# Tuning a nanobody against a bacterial DUF2132 protein

The target is a bacterial DUF2132 domain-containing protein, and the sequence used here may be just one domain of it.

Target sequence: MNEEQTGEEQTSEEQNNDPLHGVTLKNMVTYLVDCYGWDKLGDWTRIRCFMINPTLNSSLKFLRRTPWARAKVEDLYVVTKWNQQHKAKRGGRSRSESSS

The binder is a nanobody (VHH) of 121 residues.

Starting sequence: EVQLVESGGRLVRTGGSLRLSCAASGFDRKIRLTGWFRQAPGKEREVVAAISTRNDNAWHADFVKGRFTISRDNAKNTVYLQMNSLKPEDTAVYYCAAPRTRSSSTANDYWGQGTQVTVSS

In silico complex, binder last:
Amino acid sequence: MNEEQTGEEQTSEEQNNDPLHGVTLKNMVTYLVDCYGWDKLGDWTRIRCFMINPTLNSSLKFLRRTPWARAKVEDLYVVTKWNQQHKAKRGGRSRSESSS
Amino acid sequence: EVQLVESGGRLVRTGGSLRLSCAASGFDRKIRLTGWFRQAPGKEREVVAAISTRNDNAWHADFVKGRFTISRDNAKNTVYLQMNSLKPEDTAVYYCAAPRTRSSSTANDYWGQGTQVTVSS
């Protein structure tokens, strides 16, 4: 459903200028961990599951049930992507976001 | 049509304070975040701070933490950057910006024209 294409209107969140459209929570967390590591992610968000024995699965379970924490992750993801877009505008196009 | 208008940039002395304002208008869709970037001569543009437009979650870059504070006034559709303990290294053009839709590779985000902040010794 996410991201890939294509013809279909994405109906969730699309009606606003939503940089998160088509981005799964898994993709957000994976990306943030790749950028910062668990330690920095925990320090910035103050989310316990990032600080204590963090795993992707445990983080996703918590975030799916915890709206305030999910909102922090989403905001950080948008800020991080925003900043990265201004740094990495050359070389190495990333196909990683949809290497299916 | 979306417009972001910055104001408040000027010359100040080292150690001084300054507040920047970003007035937003023309949004026909909800903007998730508004933030401040800066660009000093010869350097890349960098995020300074961002704030959610739906709540007050705020993020500040490490190089300004403790000195700058982003805030917003819901009634005025305005976002502020309070800048304290200014240093010459803070000299830059400061831009207000808001991320656009997920067209991430081409990111035609909304940007203001910029406001110059100059910190003199």
């Amino acid at each position: 459903m996410n991201e890939e294409q294509t013809g279909e209107e994405q109906t969730s969140e699309e009606q606003n200028n939503d940089p998160l459209h088509g981005v799964t929570l898994k993709n957000m967390v994976t990306y943030l961990v790749d950028c910062y590591g668990w330690d920095k992610l925990g320090d910035w968000t103050r989310i316990r599951c990032f600080m204590i024995n963090p795993t992707l699965n445990s983080s996703l379970k918590f975030l799916r049930r915890t709206p305030w924490a999910r909102a922090k992750v989403e905001d950080l993801y948008v800020v991080t992507k925003w900043n990265q877009q201004h740094k990495a505008k050359r070389g190495g196009r990333s196909r990683s976001e949809s290497s299916s | 049509e979306v417009q972001l208008v910055e104001s408040g940039g000027r010359l100040v002395r080292t150690g001084g304070s300054l507040r920047l304002s970003c007035a937003a208008s023309g949004f026909d869709r909800k903007i998730r975040l508004t933030g401040w970037f800066r660009q000093a001569p010869g350097k890349e543009r960098e995020v300074v701070a961002a704030i959610s437009t739906r709540n007050d979650n705020a993020w500040h870059a490490d190089f300004v933490k403790g000195r700058f504070t982003i805030s917003r006034d819901n009634a005025k559709n305005t976002v502020y950057l309070q800048m304290n303990s200014l240093k010459p290294e803070d000299t830059a053009v400061y831009y207000c910006a808001a991320p656009r839709t997920r067209s991430s590779s081409t990111a035609n985000d909304y940007w203001g024209q910029g406001t110059q902040v100059t910190v003199s010794s």

The site is mostly helical. With each chain numbered sequentially, the target offers a hydrophobic stretch of L76, V78, V79 and W82, flanked by acidic E74 and D75 on one side and polar N83, Q85 and H86 on the other. The nanobody meets it with its three CDR loops and part of its framework. Nothing here is measured in an experiment: the structures and binding effects are all computational predictions.

## 1. P99K

If P99K is applied to the starting binder, binding is predicted to go up. The CDR3 proline rests against target V78 and W82, while lysine keeps only W82. Elsewhere, binder L33 reaches target W82, binder D62 settles against target K40, and binder H60 gains a backbone hydrogen bond to target W44, though binder R102 leaves target P19 and H21. Removing a rigid proline may let the interface seat better. P99K is carried forward.

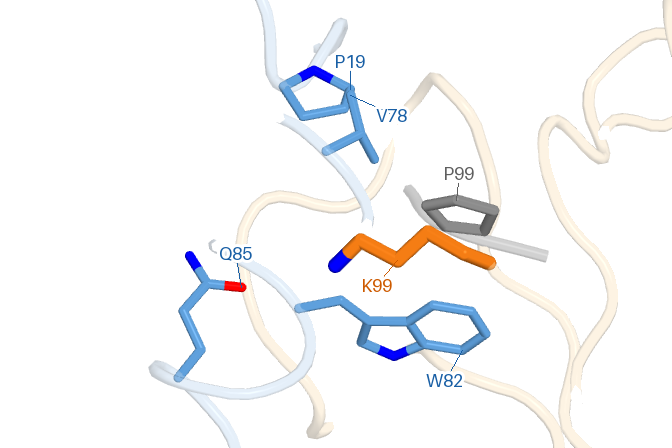
P99K beside target P19, V78, W82 and Q85, with the old side chain in gray, the new one in orange and target residues in blue. Dashes in these pictures mark polar contacts in a single prediction; the text follows the consensus of the predictions, so the two can differ.

## 2. D109L

In the model, D109L renders the binder far less sticky toward the target. This CDR3 aspartate lies against target W82 and hydrogen-bonds to it. With leucine, no reliable binding arrangement emerges. A leucine side chain cannot accept a hydrogen bond, which suggests that this tryptophan needs a polar partner as well as hydrophobic cover. D109 stays.

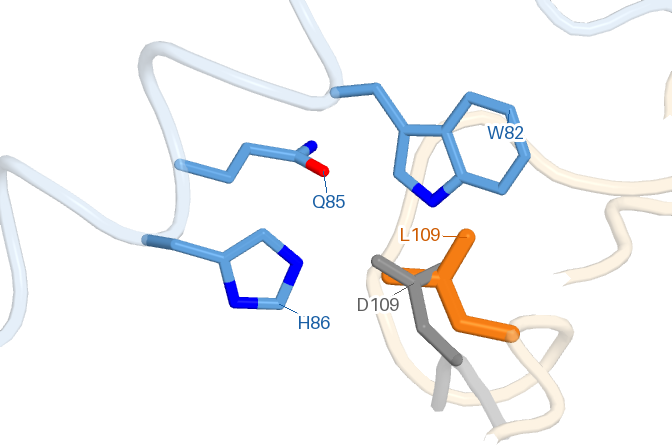
D109L with target W82, Q85 and H86.

## 3. L33M+N57K

With L33M+N57K, predicted binding comes out far weaker than for the best design so far. Binder L33 in CDR1 covers target V78, V79 and W82, and binder N57 in CDR2 leans on target K72. The mutant cannot be placed with confidence. Methionine may fit the patch poorly, or the new lysine may repel K72, but the effects cannot be separated. Neither is kept.

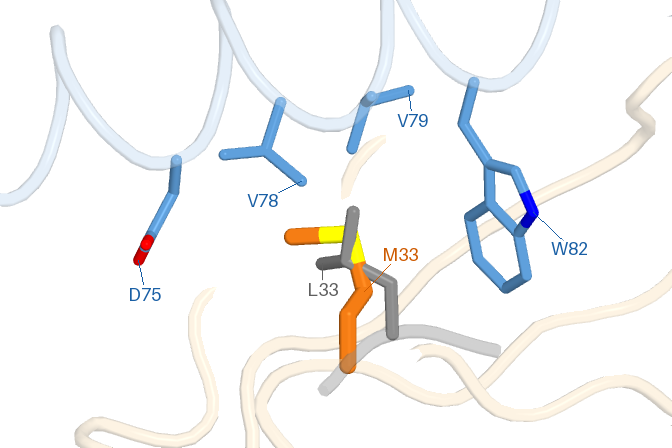
L33M with target D75, V78, V79 and W82.

## 4. W59M

Mutant W59M leads to about the same predicted affinity. Methionine preserves this CDR2 position's contacts with target W44, L76 and V79 and adds D75, so a large ring seems dispensable. However, the binder loses H60's backbone bond and D62's packing, and its K65 comes near the similarly charged target R46. W59 stays.

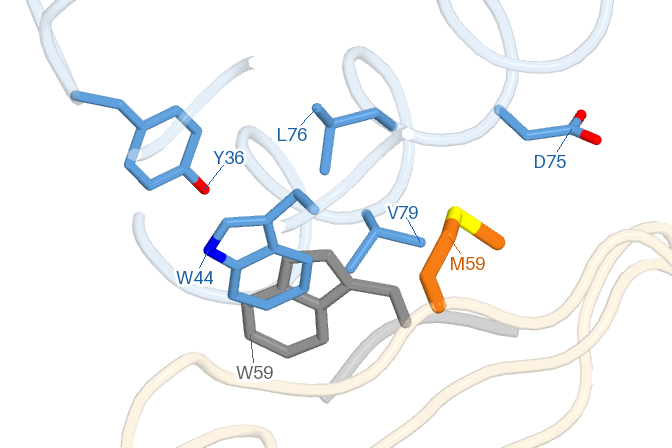
W59M among target W44, D75, L76 and V79.

## 5. R32K

If R32K is applied, binding is expected to stay flat. The CDR1 arginine forms salt bridges with target D18 and D75, whereas lysine holds no lasting contact. The bridges may be worth little overall, as often happens when water competes for charged groups. The replacement is not adopted.

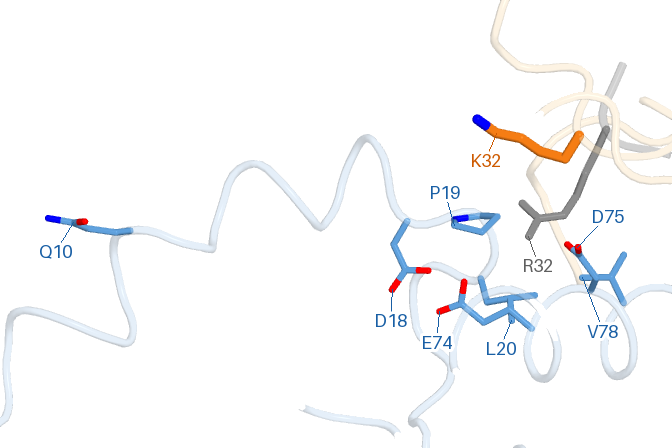
R32K near target D18, E74, D75 and V78.

## 6. S103G

By prediction, S103G makes the binder no more or less sticky. Serine in CDR3 only grazes target N17 and P19, and glycine has no consistent partner. The backbone bond from binder H60 to target W44 also disappears, at no evident cost. The design keeps S103.

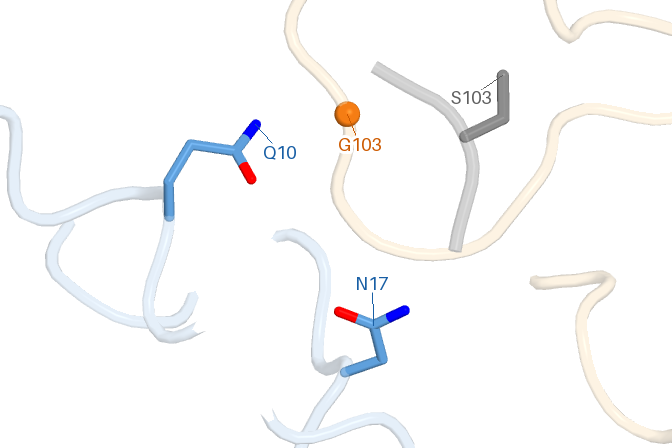
S103G with target Q10 and N17.

## 7. A98V

With A98V, computed binding comes out about equal to the best design so far. Alanine and valine both just brush target W82 from CDR3, so the added methyl groups find nothing new to grip. A98 stays.

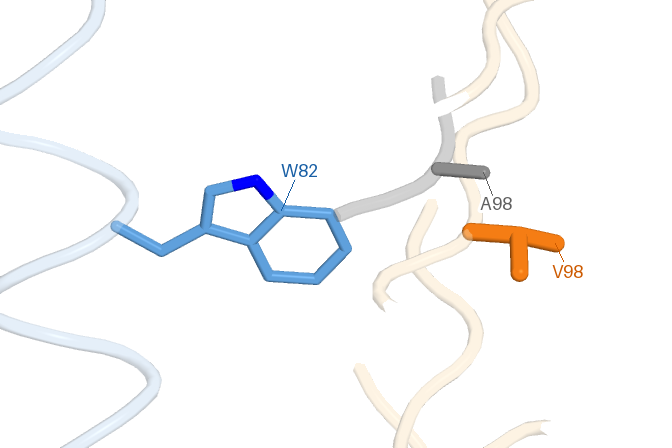
A98V next to target W82.

## 8. G35D+A50G

Mutant G35D+A50G brings a large loss in predicted affinity. Binder G35 in CDR1 sits at the edge of target W82, and binder A50 in CDR2 touches target V79. After the change, the model finds no convincing complex. A charge crowded against a hydrophobic surface could be responsible, as could the missing alanine methyl. Both replacements are dropped.

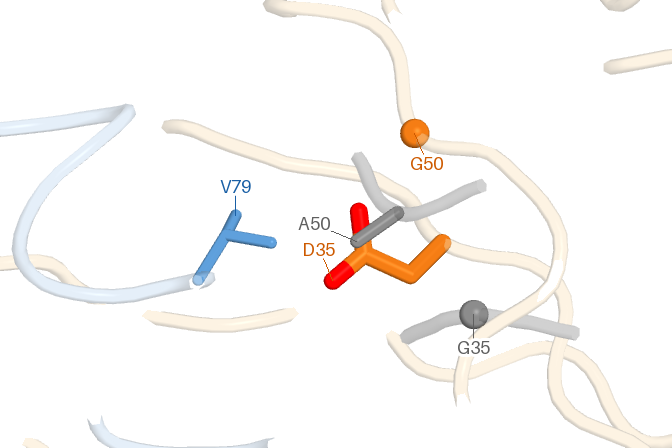
G35D+A50G with target V79.

## 9. K30S+K99R

If K30S+K99R is applied, predicted binding holds level. Binder position 30 in CDR1 has no steady partner either way. Arginine at binder position 99 keeps target W82, adds V78 and hydrogen-bonds to Q85, while the binder loses H60's backbone bond and D62's packing. The gains and losses may cancel, and the pair is left behind.

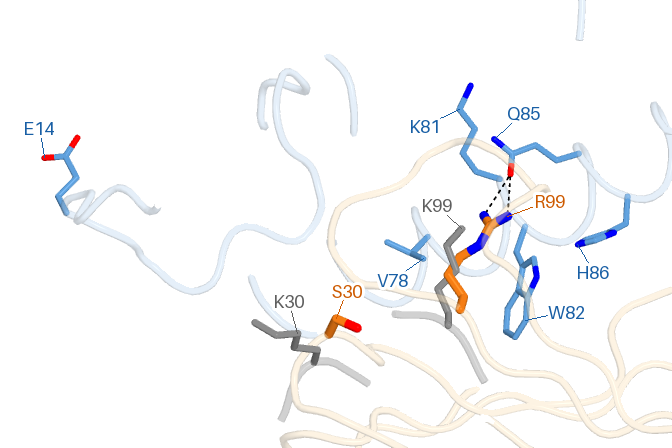
K30S+K99R with target residues including V78, W82 and Q85.

## 10. S105V

In the model, S105V renders the binder stickier. Neither serine nor valine at this CDR3 position makes a lasting target contact, but the nanobody shifts and its K99 gains a hydrogen bond to target Q85. The benefit appears indirect, perhaps because branched valine changes the loop's preferred shape. S105V joins P99K.

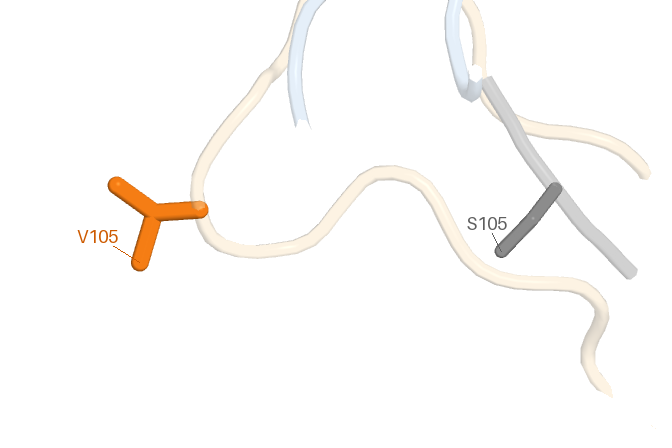
S105V, with the old binder laid onto the new pose and no target residue close enough to draw.

## 11. G35K+N57Q

With G35K+N57Q, predicted binding comes out much weaker. Beforehand, binder G35 skims target W82 and binder N57 meets target K72; afterward, the nanobody has no trustworthy placement. Another larger residue at position 35 suggests a shortage of room, although glutamine could also contribute. Neither is retained.

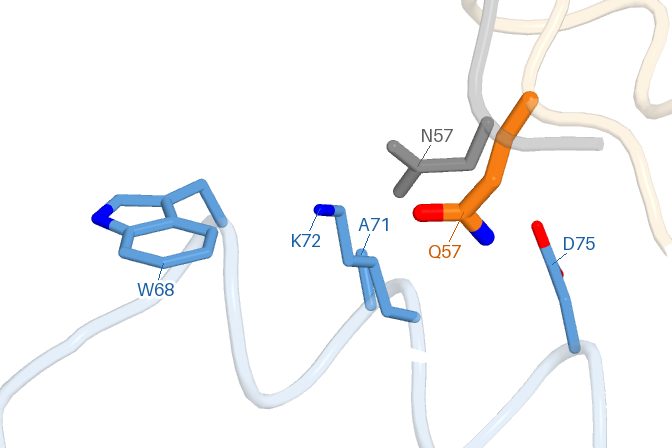
N57Q with target W68, A71, K72 and D75.

## 12. K99Y+A107G

Mutant K99Y+A107G leaves predicted affinity roughly unchanged. As the pose shifts, tyrosine keeps target W82 and trades lysine's hydrogen bond to target Q85 for contact with target P19 and V78. Binder position 107, also in CDR3, has no regular contact before or after. Added packing may offset the lost polar bond. The pair is not adopted.

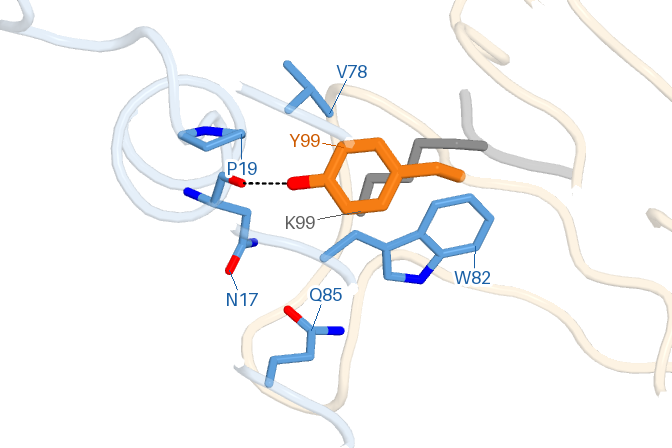
K99Y with target P19, V78, W82 and Q85.

## 13. A98I

If A98I is applied, binding is predicted to go down. Isoleucine, like alanine, hardly reaches target W82. The binder moves, however, and loses the hydrogen bonds from its H60 to target W44 and its K99 to target Q85. Valine is tolerated in an earlier design, so isoleucine may exceed the space at the base of CDR3. A98 stays.

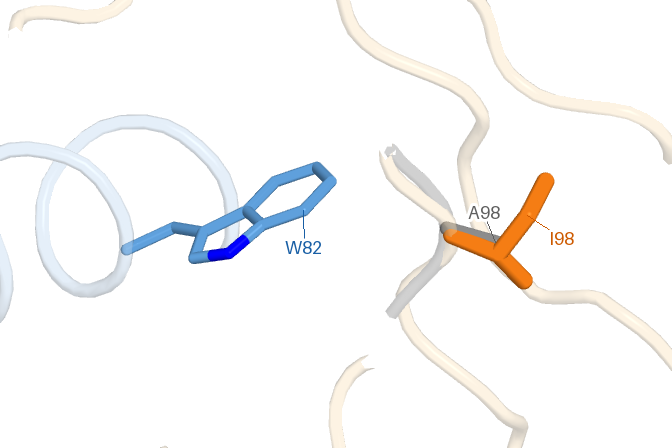
A98I beside target W82, with the old binder laid onto the new pose.

## 14. K99R

On its own, K99R makes the modelled binder less sticky. Arginine keeps lysine's contacts with target W82 and Q85, but the pose shifts and binder H60 loses its bond to target W44. That bond also vanishes in neutral mutants, so the contacts do not fully explain the drop. The earlier, neutral K99R mutant includes K30S and lacks S105V, so context may matter. K99 stays.

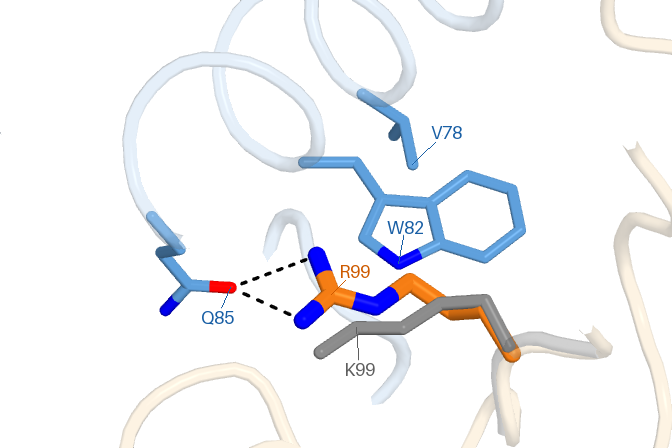
K99R with target V78, W82 and Q85, the old binder superimposed on the new pose.

## 15. G35N

With G35N, computed binding comes out far weaker than for the best design so far. Glycine's light touch on target W82 gives way to a complex that cannot be modelled confidently. This replacement is both isolated and uncharged, so the likeliest reading of all three mutants at binder position 35 is a need for glycine's small size or backbone freedom. G35 stays.

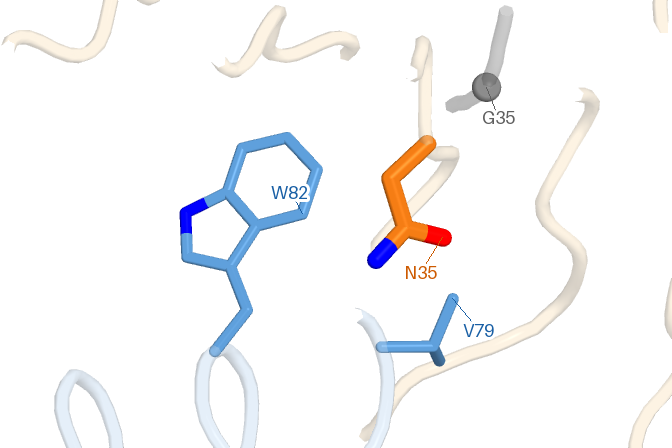
G35N with target V79 and W82.

## 16. N57F+W59I

Mutant N57F+W59I yields a gain in predicted affinity. Where asparagine meets only target K72, phenylalanine spreads across W44, T45, K72 and D75. Isoleucine holds target L76 and V79, gives up W44 and adds D75. The nanobody shifts, and its F37 leaves target H86. The new ring seems to take over W44 while the smaller neighbor covers the helix, though neither replacement can be credited alone. Both are carried forward.

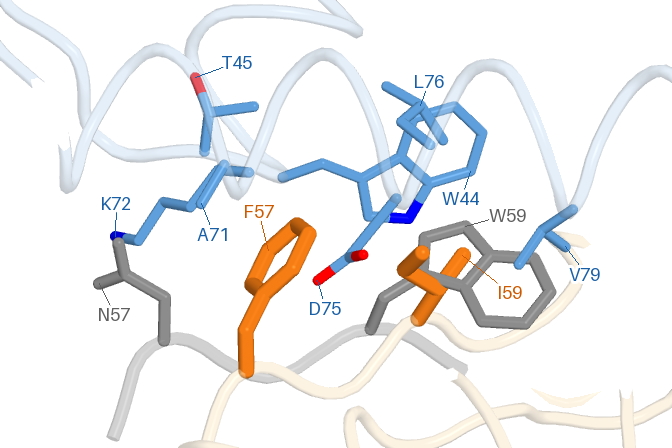
N57F+W59I against target W44, T45, K72, D75, L76 and V79.

## 17. N55D+T101V

If N55D+T101V is applied, binding is expected to stay about level. Binder position 55 in CDR2 remains without a steady partner, while the CDR3 valine finds target P19 and V78, which threonine does not hold. In the shifted pose, binder R102 forms a salt bridge with target E74, but binder D109 loses its packing against target W82. The new contacts bring no net benefit, and the pair is dropped.

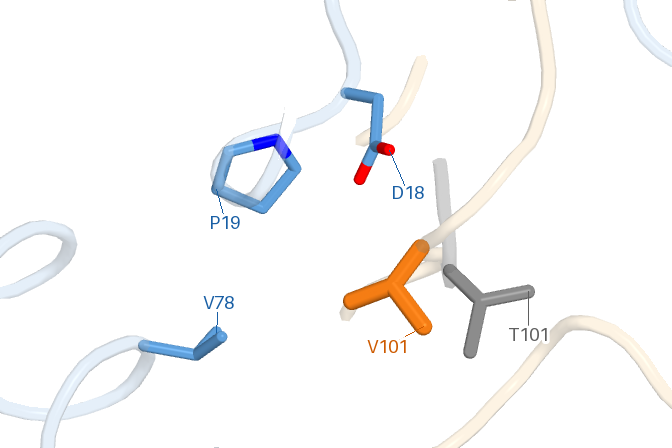
T101V with target D18, P19 and V78, the old binder laid onto the new pose.

## 18. V105A

By prediction, V105A leaves the binder about as sticky as before. Valine has no stable target contact, and alanine merely grazes target N17. This weakens the idea that branching explains the S105V gain; removing serine's hydroxyl may matter more. V105 stays.

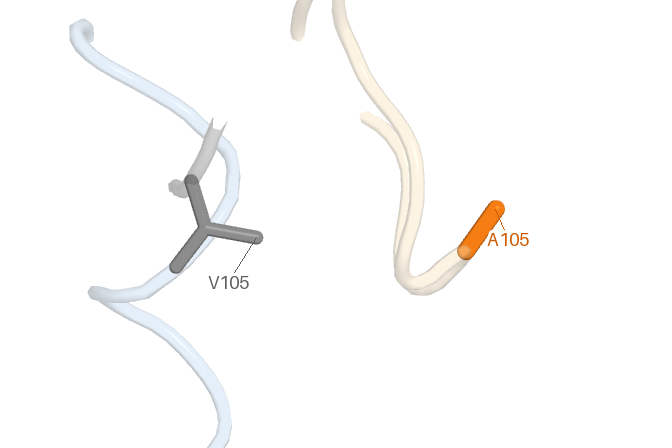
V105A, with the old binder overlaid on the new pose and no target residue near enough to draw.

## 19. L33H

With L33H, predicted binding comes out weaker. Leucine lies across target D75, V78 and V79. Histidine keeps the first two and hydrogen-bonds to D75, but both it and binder V47 lose target V79. The polar bond apparently fails to repay the lost hydrophobic cover. L33 stays.

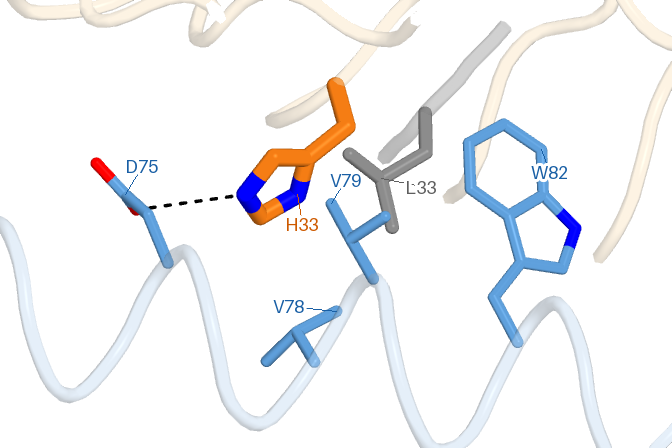
L33H with target D75, V78, V79 and W82.

## What this target wants from a binder

The best design overall is N57F+W59I+P99K+S105V. It is predicted to bind far better than the starting nanobody, with moderate confidence in the modelled interface.

Final sequence: EVQLVESGGRLVRTGGSLRLSCAASGFDRKIRLTGWFRQAPGKEREVVAAISTRNDFAIHADFVKGRFTISRDNAKNTVYLQMNSLKPEDTAVYYCAAKRTRSSVTANDYWGQGTQVTVSS

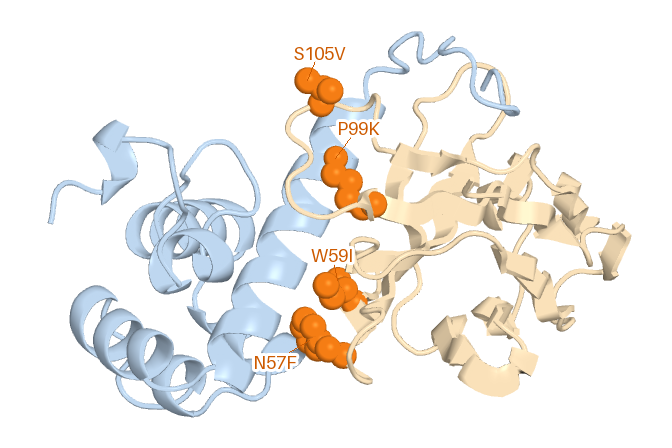
The final complex, with the target in pale blue, the binder in pale orange and side chains that differ from the start as orange spheres.

The predictions favor hydrophobic cover over the target's helical face. On the binder, that means leucine at 33 over target V78 and V79, and an aromatic residue at 57 paired with an aliphatic one at 59, together spanning target W44, T45, K72, D75, L76 and V79.

Target W82 is the other focus, surrounded by binder F37, A97, K99 and D109. Here the predictions favor a hydrogen-bonding aspartate at 109 and lysine over proline at 99, with tyrosine tolerated in one paired mutant. A small nonpolar residue suits binder position 105, apparently indirectly. At the rim, binder R32 forms salt bridges with target E74 and D75, and binder D62 with target K40, although the arginine appears replaceable by lysine.

The changes to avoid, by these predictions, are a larger residue in place of binder G35, leucine in place of D109, histidine at 33 and isoleucine's bulk at 98. Arginine at 99 is neutral at best. Extra contacts do not reliably improve predicted binding when they come at the expense of existing ones.